# Designing a minibinder for a lipoyl-binding domain

A protein surface rich in glutamate poses a chemical problem: its carboxylates are well solvated, and a binder must replace any water it strips from them. The site studied here, on a lipoyl-binding domain-containing protein from the Terrabacteria group, mixed such acidic residues with nonpolar side chains and exposed backbone.

Target sequence: MTEIIVPSLGMSGMDVTITAWFKEEGDAVEKGEPLFEITTEKLNQEIESPESGVLKKICKKEGDTAAVGELIAIIE

Starting minibinder, 85 residues: GRLVPFEVSDERVRELARRLLERRGGKPANVKFRRESDPSARVTVNAVRDADGNLTVRIYAPVRSEEDREEIVREAPRALERALQ

In silico complex, binder last:
Amino acid sequence: MTEIIVPSLGMSGMDVTITAWFKEEGDAVEKGEPLFEITTEKLNQEIESPESGVLKKICKKEGDTAAVGELIAIIE
Amino acid sequence: GRLVPFEVSDERVRELARRLLERRGGKPANVKFRRESDPSARVTVNAVRDADGNLTVRIYAPVRSEEDREEIVREAPRALERALQ
Repeated sequence: MTEIIVPSLGMSGMDVTITAWFKEEGDAVEKGEPLFEITTEKLNQEIESPESGVLKKICKKEGDTAAVGELIAIIE
Repeated sequence: GRLVPFEVSDERVRELARRLLERRGGKPANVKFRRESDPSARVTVNAVRDADGNLTVRIYAPVRSEEDREEIVREAPRALERALQ
């Protein structure tokens, strides 16, 4: 089980917004494959899967905000 | 299939994407559609402005060939136009 969390972007206290998901629950994903996009007022960043597996659960959907360290998704 | 992101240089796609991005006040714009030839293939057209104000348009899709890429680029305007309505 691999948890995808909001990364620290070097800016403490700044929430991110999930602006796009490129995969859906149940999809097979590969290590390095783009999963979703996050944004702040200062940047946009594509987040890649850290491991191969199945995207089991999406905990934050498009349009949701999340704080650093919050769970975004689960890969198994 | 594995998503293979690619940057789009097609001027019609870029112009439509620019309009969507401006409608969103400069925030990232994302438009989703499915290929006509393969409805299991989900496509996302992404438009962002970088810190210098330059428009970048990328497509996220399962792509197996240059023919796939060309077909996706040909289909993108209709999806973008629908989003602009």

All structures and all shifts in binding described here came from computation, and none was checked by experiment.

The binder met the target with an N-terminal loop and several strands. Each candidate was made from the current lead, initially the starting design, and compared with it.

## Tyr60 to Val

This variant was predicted to underperform the current lead in binding. On the binder's fourth strand, Tyr60 had packed against target Phe22, Pro34 and Glu46 and hydrogen-bonded to that glutamate. Valine kept the nonpolar contacts but lost Glu46, and a new salt bridge from binder Arg58 to target Glu37 apparently did not compensate.

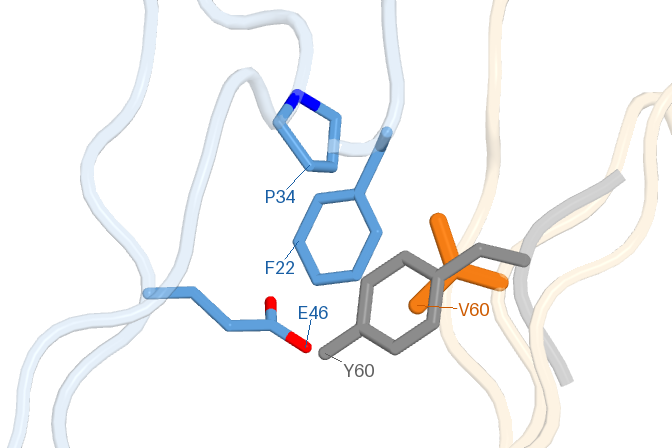
Tyr60 to Val near target Phe22, Pro34 and Glu46, with the old side chain gray, the new one orange and target residues blue. In every panel, a dashed line is a polar contact in that particular model; the text counts only contacts that most of the models share.

## Pro28 to Tyr

This mutation appeared to improve modelled binding, and the candidate became the current lead. Both residues, on the second strand, packed against target Thr19, so the contacts alone did not explain the gain. Tyrosine may have covered more surface, or suited a strand better than proline, which lacks a backbone NH.

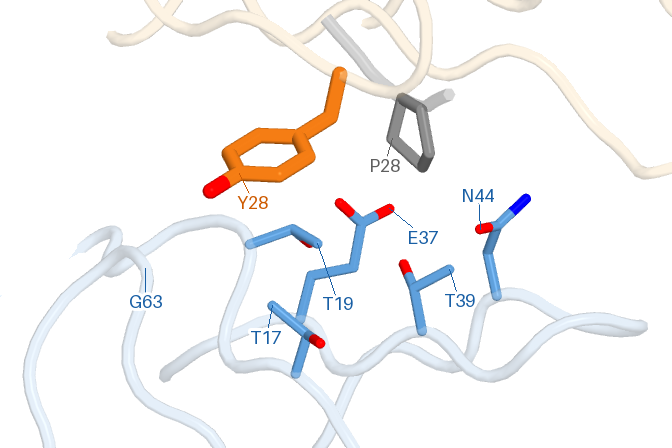
Pro28 to Tyr among target Thr17, Thr19, Glu37, Thr39, Asn44 and Gly63.

## Tyr28 to Phe and Thr44 to Ile

Predicted binding by this candidate trailed that of the current lead by a wide margin. Phe28 still lay against target Thr19, and Ile44, on the third strand, still met target Phe22. Each mutation removed a hydroxyl, but the unchanged partners offered no explanation, and neither could be blamed individually.

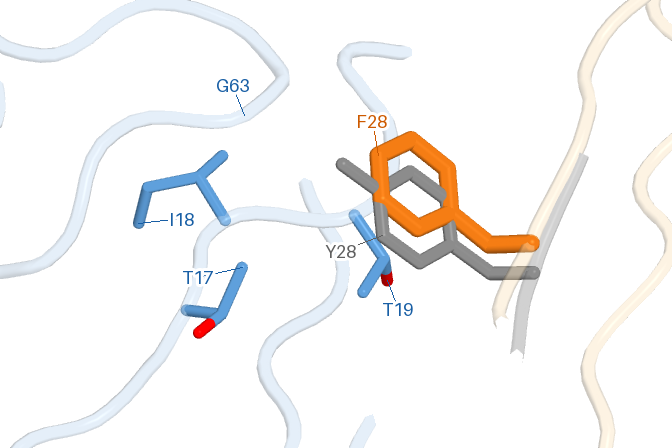
Tyr28 to Phe beside target Thr17, Ile18, Thr19 and Gly63.

## Tyr60 to Lys

Compared with the current lead, this mutation was predicted to reduce affinity sharply. No reliable bound arrangement emerged, so the new contacts could not be read. Lysine could in principle pair with target Glu46, but its flexible chain may have been a poor substitute for a ring against Phe22 and Pro34.

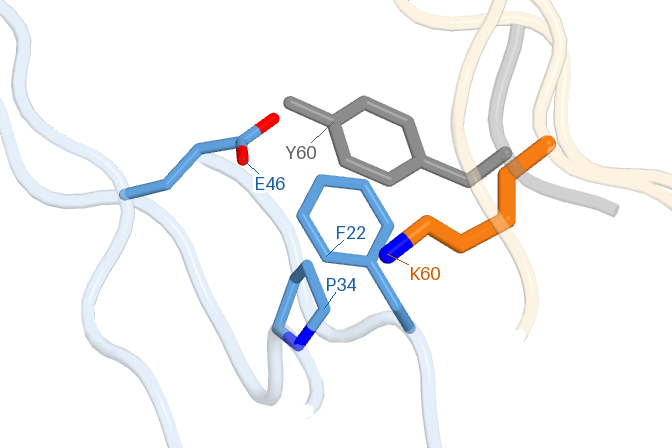
Tyr60 to Lys with target Phe22, Pro34 and Glu46.

## Tyr60 to Leu

The leucine variant underperformed the current lead in computed binding. Like valine, it retained target Phe22 and Pro34 but gave up Glu46. Binder Arg58 formed salt bridges to target Glu37 and Glu46, while binder Pro5 left Pro34. Nonpolar packing thus seemed to supply only part of what tyrosine offered.

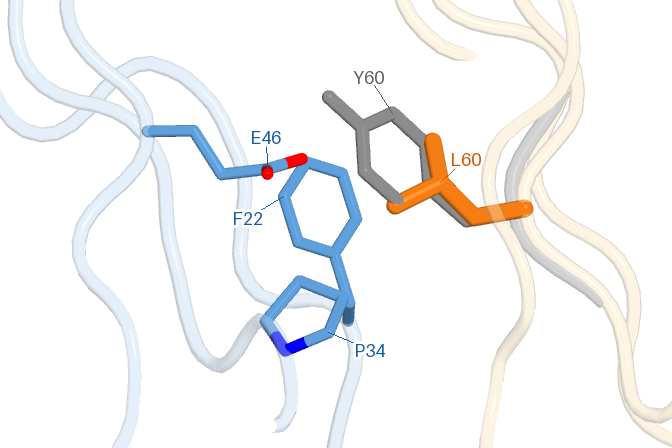
Tyr60 to Leu with target Phe22, Pro34 and Glu46.

## Tyr28 to Phe and Thr44 to Tyr

Together these mutations appeared to impair predicted binding. The new rings kept their respective target partners, Thr19 and Phe22, but nearby polar contacts shifted. Binder Asn30 exchanged the target's Thr19 backbone for the Trp21 backbone and Glu62, while binder Lys32 abandoned both of those for Glu24. That rearrangement may have been costly, although this candidate could not separate the two mutations.

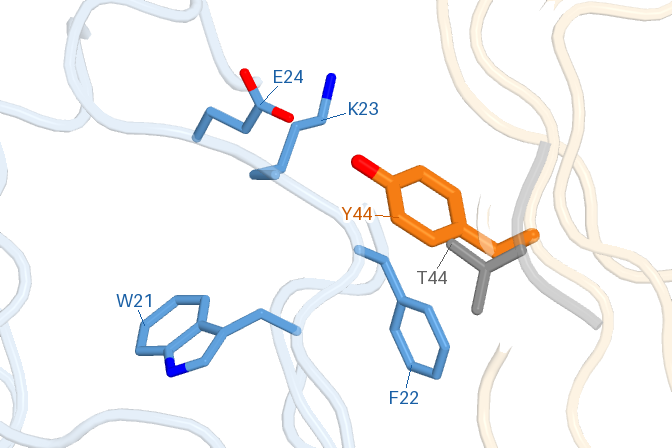
Thr44 to Tyr near target Trp21, Phe22, Lys23 and Glu24.

## Tyr28 to Arg

Modelled binding by the arginine variant fell far behind that of the current lead. Where tyrosine had rested on target Thr19, arginine yielded no dependable complex to inspect. A long, charged side chain was perhaps ill suited to covering a small, uncharged residue.

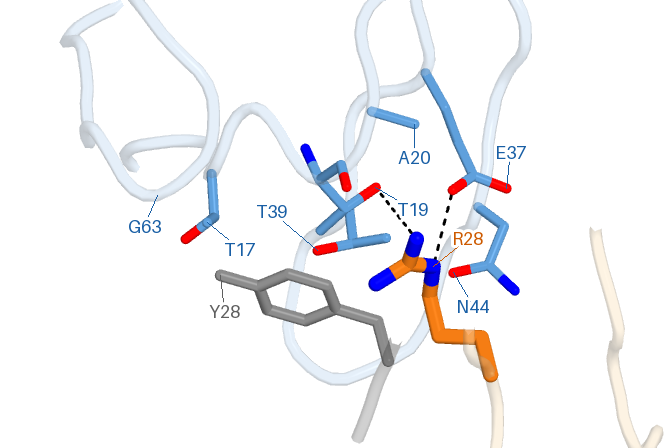
Tyr28 to Arg amid target Thr17, Thr19, Ala20, Glu37, Thr39, Asn44 and Gly63.

## Lys32 to Asn

This mutation was predicted to lower affinity greatly relative to the current lead. From the second strand, Lys32 had hydrogen-bonded to the target's Trp21 backbone and formed a salt bridge with Glu62. The shorter, neutral asparagine only grazed them, suggesting that reach and charge mattered. Binder Arg42 took up the Trp21 backbone but lost target Asp27, and binder Pro5 slipped off target Pro34.

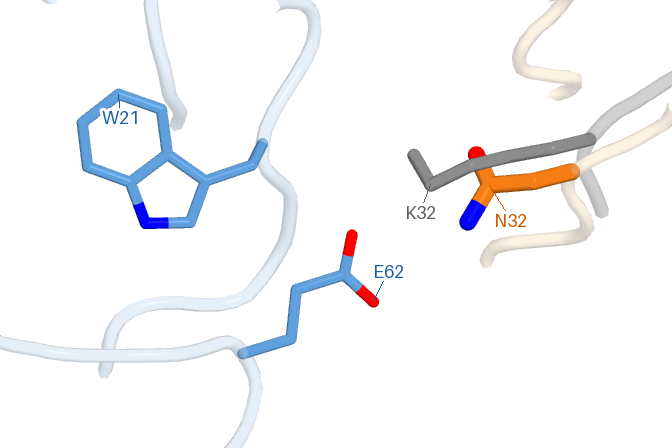
Lys32 to Asn facing target Trp21 and Glu62.

## Leu3 to Tyr

In predicted binding, this variant badly underperformed the current lead. Leu3, in the N-terminal loop, had packed on target Phe22 and Lys23, with its backbone hydrogen-bonded to Glu33. Tyrosine kept all but the Phe22 contact. That modest change hardly explained so large a drop, though the rigid ring may have fitted poorly.

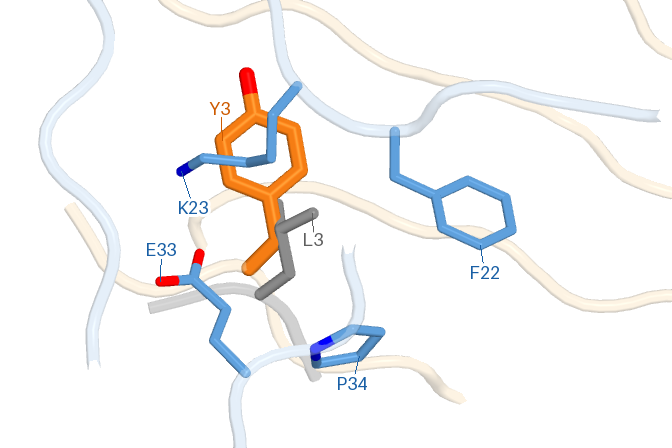
Leu3 to Tyr beside target Phe22, Lys23, Glu33 and Pro34.

## Thr44 to Phe

Phenylalanine here appeared to weaken computed binding. It packed on target Phe22 as threonine had, but binder Asn30 and Lys32 lost their hydrogen bonds to the target backbone, and binder Pro5 left target Pro34. Asn30 gained target Glu62, and Lys32 gained Glu24. The larger side chain probably disturbed its neighbors without finding a new partner.

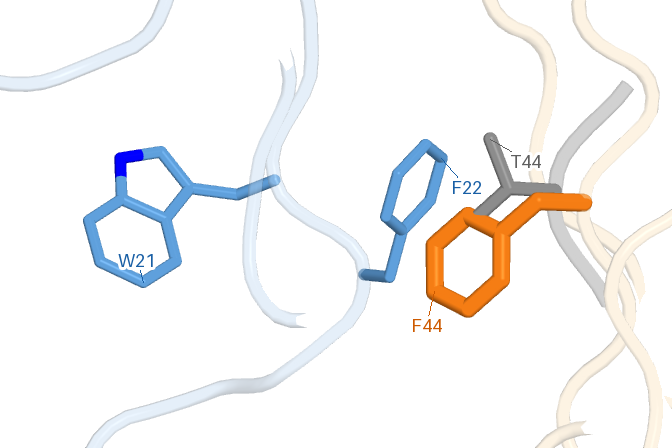
Thr44 to Phe against target Trp21 and Phe22.

## Asn46 to His

Predicted binding by this variant surpassed that of the current lead, which it replaced. On the third strand, Asn46 had hydrogen-bonded to target Glu37. Histidine preserved that bond and added packing on Thr19, Ala20, Phe22 and Glu37, so its polar ring plausibly buried more surface while still satisfying the carboxylate. Elsewhere, binder Asn30 gained a hydrogen bond to target Glu62, and binder Val48 lost contact with target Asn44.

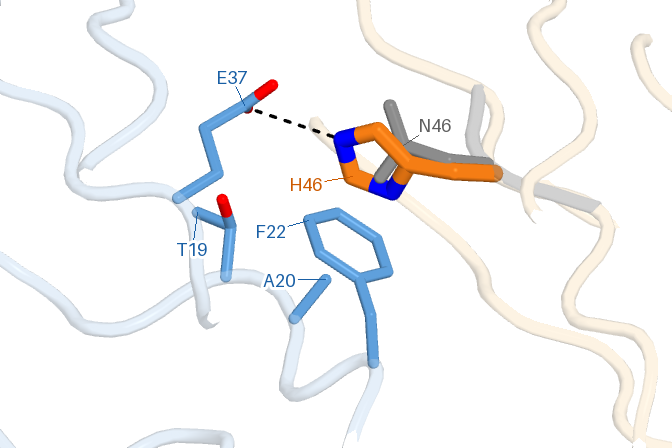
Asn46 to His with target Thr19, Ala20, Phe22 and Glu37.

## Leu3 to Phe and Thr44 to Val

Against the current lead, this pair was predicted to reduce affinity. Val44 stayed on target Phe22. Phe3 kept Phe22 and Lys23 and reached Pro34, but lost both packing and the backbone hydrogen bond with Glu33. Binder Arg2 also lost its packing on target Glu30 and its bonds to the Lys31 and Gly32 backbone. The loop seemed to have been displaced, although a cost from Val44 could not be excluded.

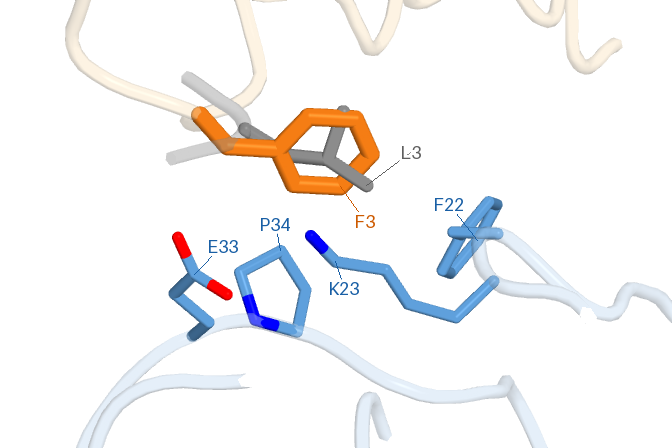
Leu3 to Phe near target Phe22, Lys23, Glu33 and Pro34.

## Thr44 to Tyr

With this mutation alone, modelled binding underperformed that of the current lead. Tyrosine added target Trp21 to the existing Phe22 contact, but binder Lys32 again left the Trp21 backbone and Glu62 for Glu24. Every candidate with a ring at position 44 had now redirected Lys32, suggesting that the two competed for room.

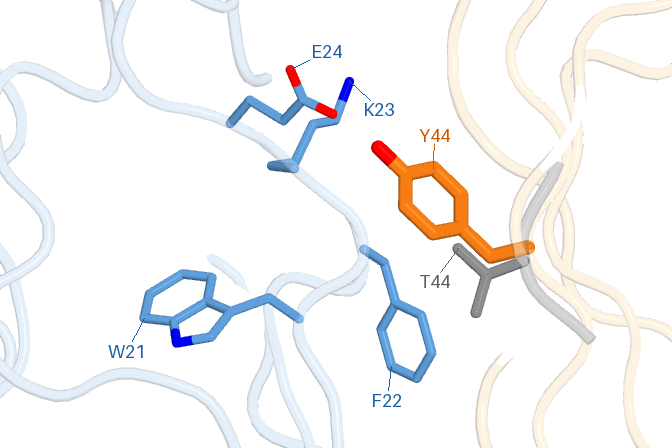
Thr44 to Tyr alongside target Trp21, Phe22, Lys23 and Glu24.

## Leu3 to Val and Pro5 to Gly

These mutations appeared to improve predicted binding, and both passed into the current lead. Val3 gave up target Phe22 but held Lys23 and Glu33, including the backbone hydrogen bond. Gly5, on the first strand, made no lasting contact where proline had touched target Pro34. Meanwhile the backbone of binder Gly1 gained a hydrogen bond to target Lys23. Smaller residues may have let the terminus settle more comfortably, but neither mutation could be credited alone.

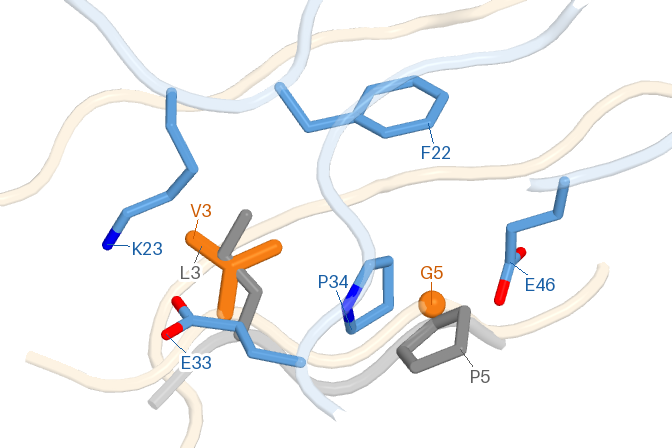
Leu3 to Val and Pro5 to Gly with target Phe22, Lys23, Glu33, Pro34 and Glu46.

## Tyr60 to Lys in the Val3, Gly5, His46 background

Computed binding by this variant trailed that of the current lead. This time lysine could be placed, packing on target Phe22 and Pro34 and forming a salt bridge with Glu46, while binder Asn30 lost its bond to target Glu62. Even an ion pair apparently could not replace tyrosine's combination of ring and hydroxyl.

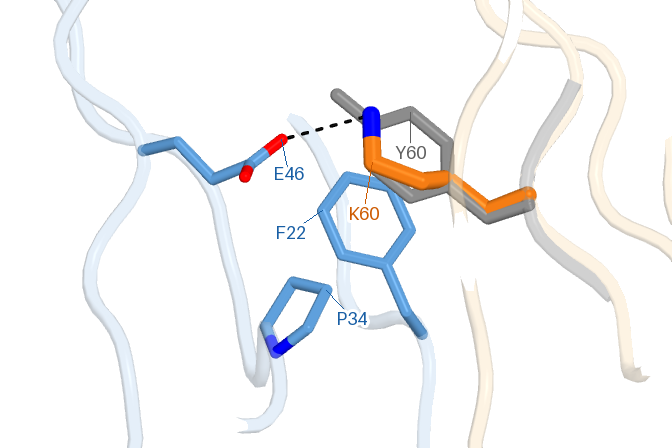
Tyr60 to Lys shown with target Phe22, Pro34 and Glu46.

## Lys32 to Gln and Arg42 to Ser

This pair was predicted to cut affinity severely compared with the current lead, and no trustworthy complex was obtained. Lys32 had paired with target Glu62, and Arg42, on the third strand, with target Glu24 and Asp27. Removing positive charge opposite these carboxylates was a likely cause, though the share of each mutation was unknown.

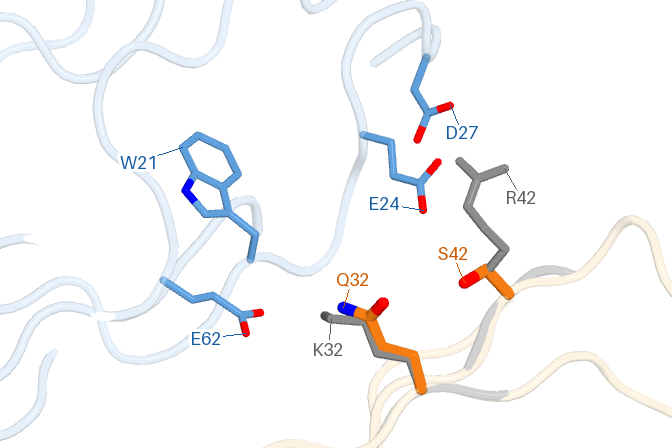
Lys32 to Gln and Arg42 to Ser, overlaid on the earlier design's pose, with target Trp21, Glu24, Asp27 and Glu62.

## The final design and the target's preferences

The best design carried Leu3 to Val, Pro5 to Gly, Pro28 to Tyr and Asn46 to His. It was predicted to bind far better than the starting design, through a confidently modelled interface.

Final sequence: GRVVGFEVSDERVRELARRLLERRGGKYANVKFRRESDPSARVTVHAVRDADGNLTVRIYAPVRSEEDREEIVREAPRALERALQ

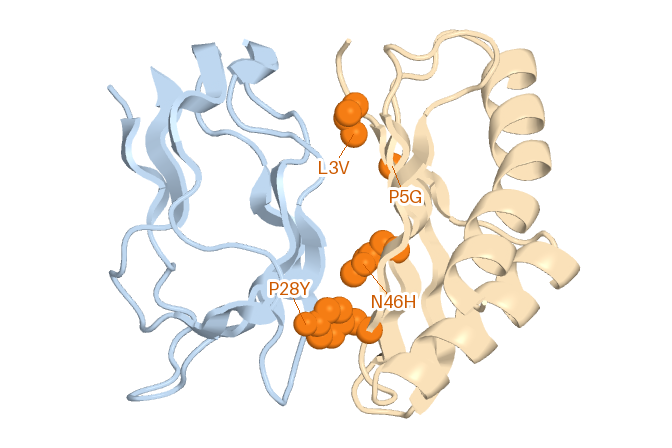
The final complex, with the target pale blue, the binder pale orange and side chains that differ from the start as orange spheres.

The predictions favored rings with polar groups at selected binder positions: Tyr60 across target Phe22, Pro34 and Glu46, His46 across Thr19, Ala20 and Glu37, and Tyr28 on Thr19. They also favored keeping long, positive side chains opposite the target's acids, most clearly Lys32 at Glu62 and the Trp21 backbone. Binder Arg42, at Glu24 and Asp27, and Arg2, at Glu30, fitted that pattern, as did the polar bonds of Asn30 to the Thr19 backbone and Glu62, but none was mutated alone.

Elsewhere the predictions favored compact residues: Thr44 against target Phe22, and Val3 together with Gly5, with the binder's backbone bonded to target Lys23 and Glu33. They argued against aromatic rings at binder positions 3 and 44, arginine at 28, aliphatic residues or lysine at 60, and a shorter, neutral side chain at 32.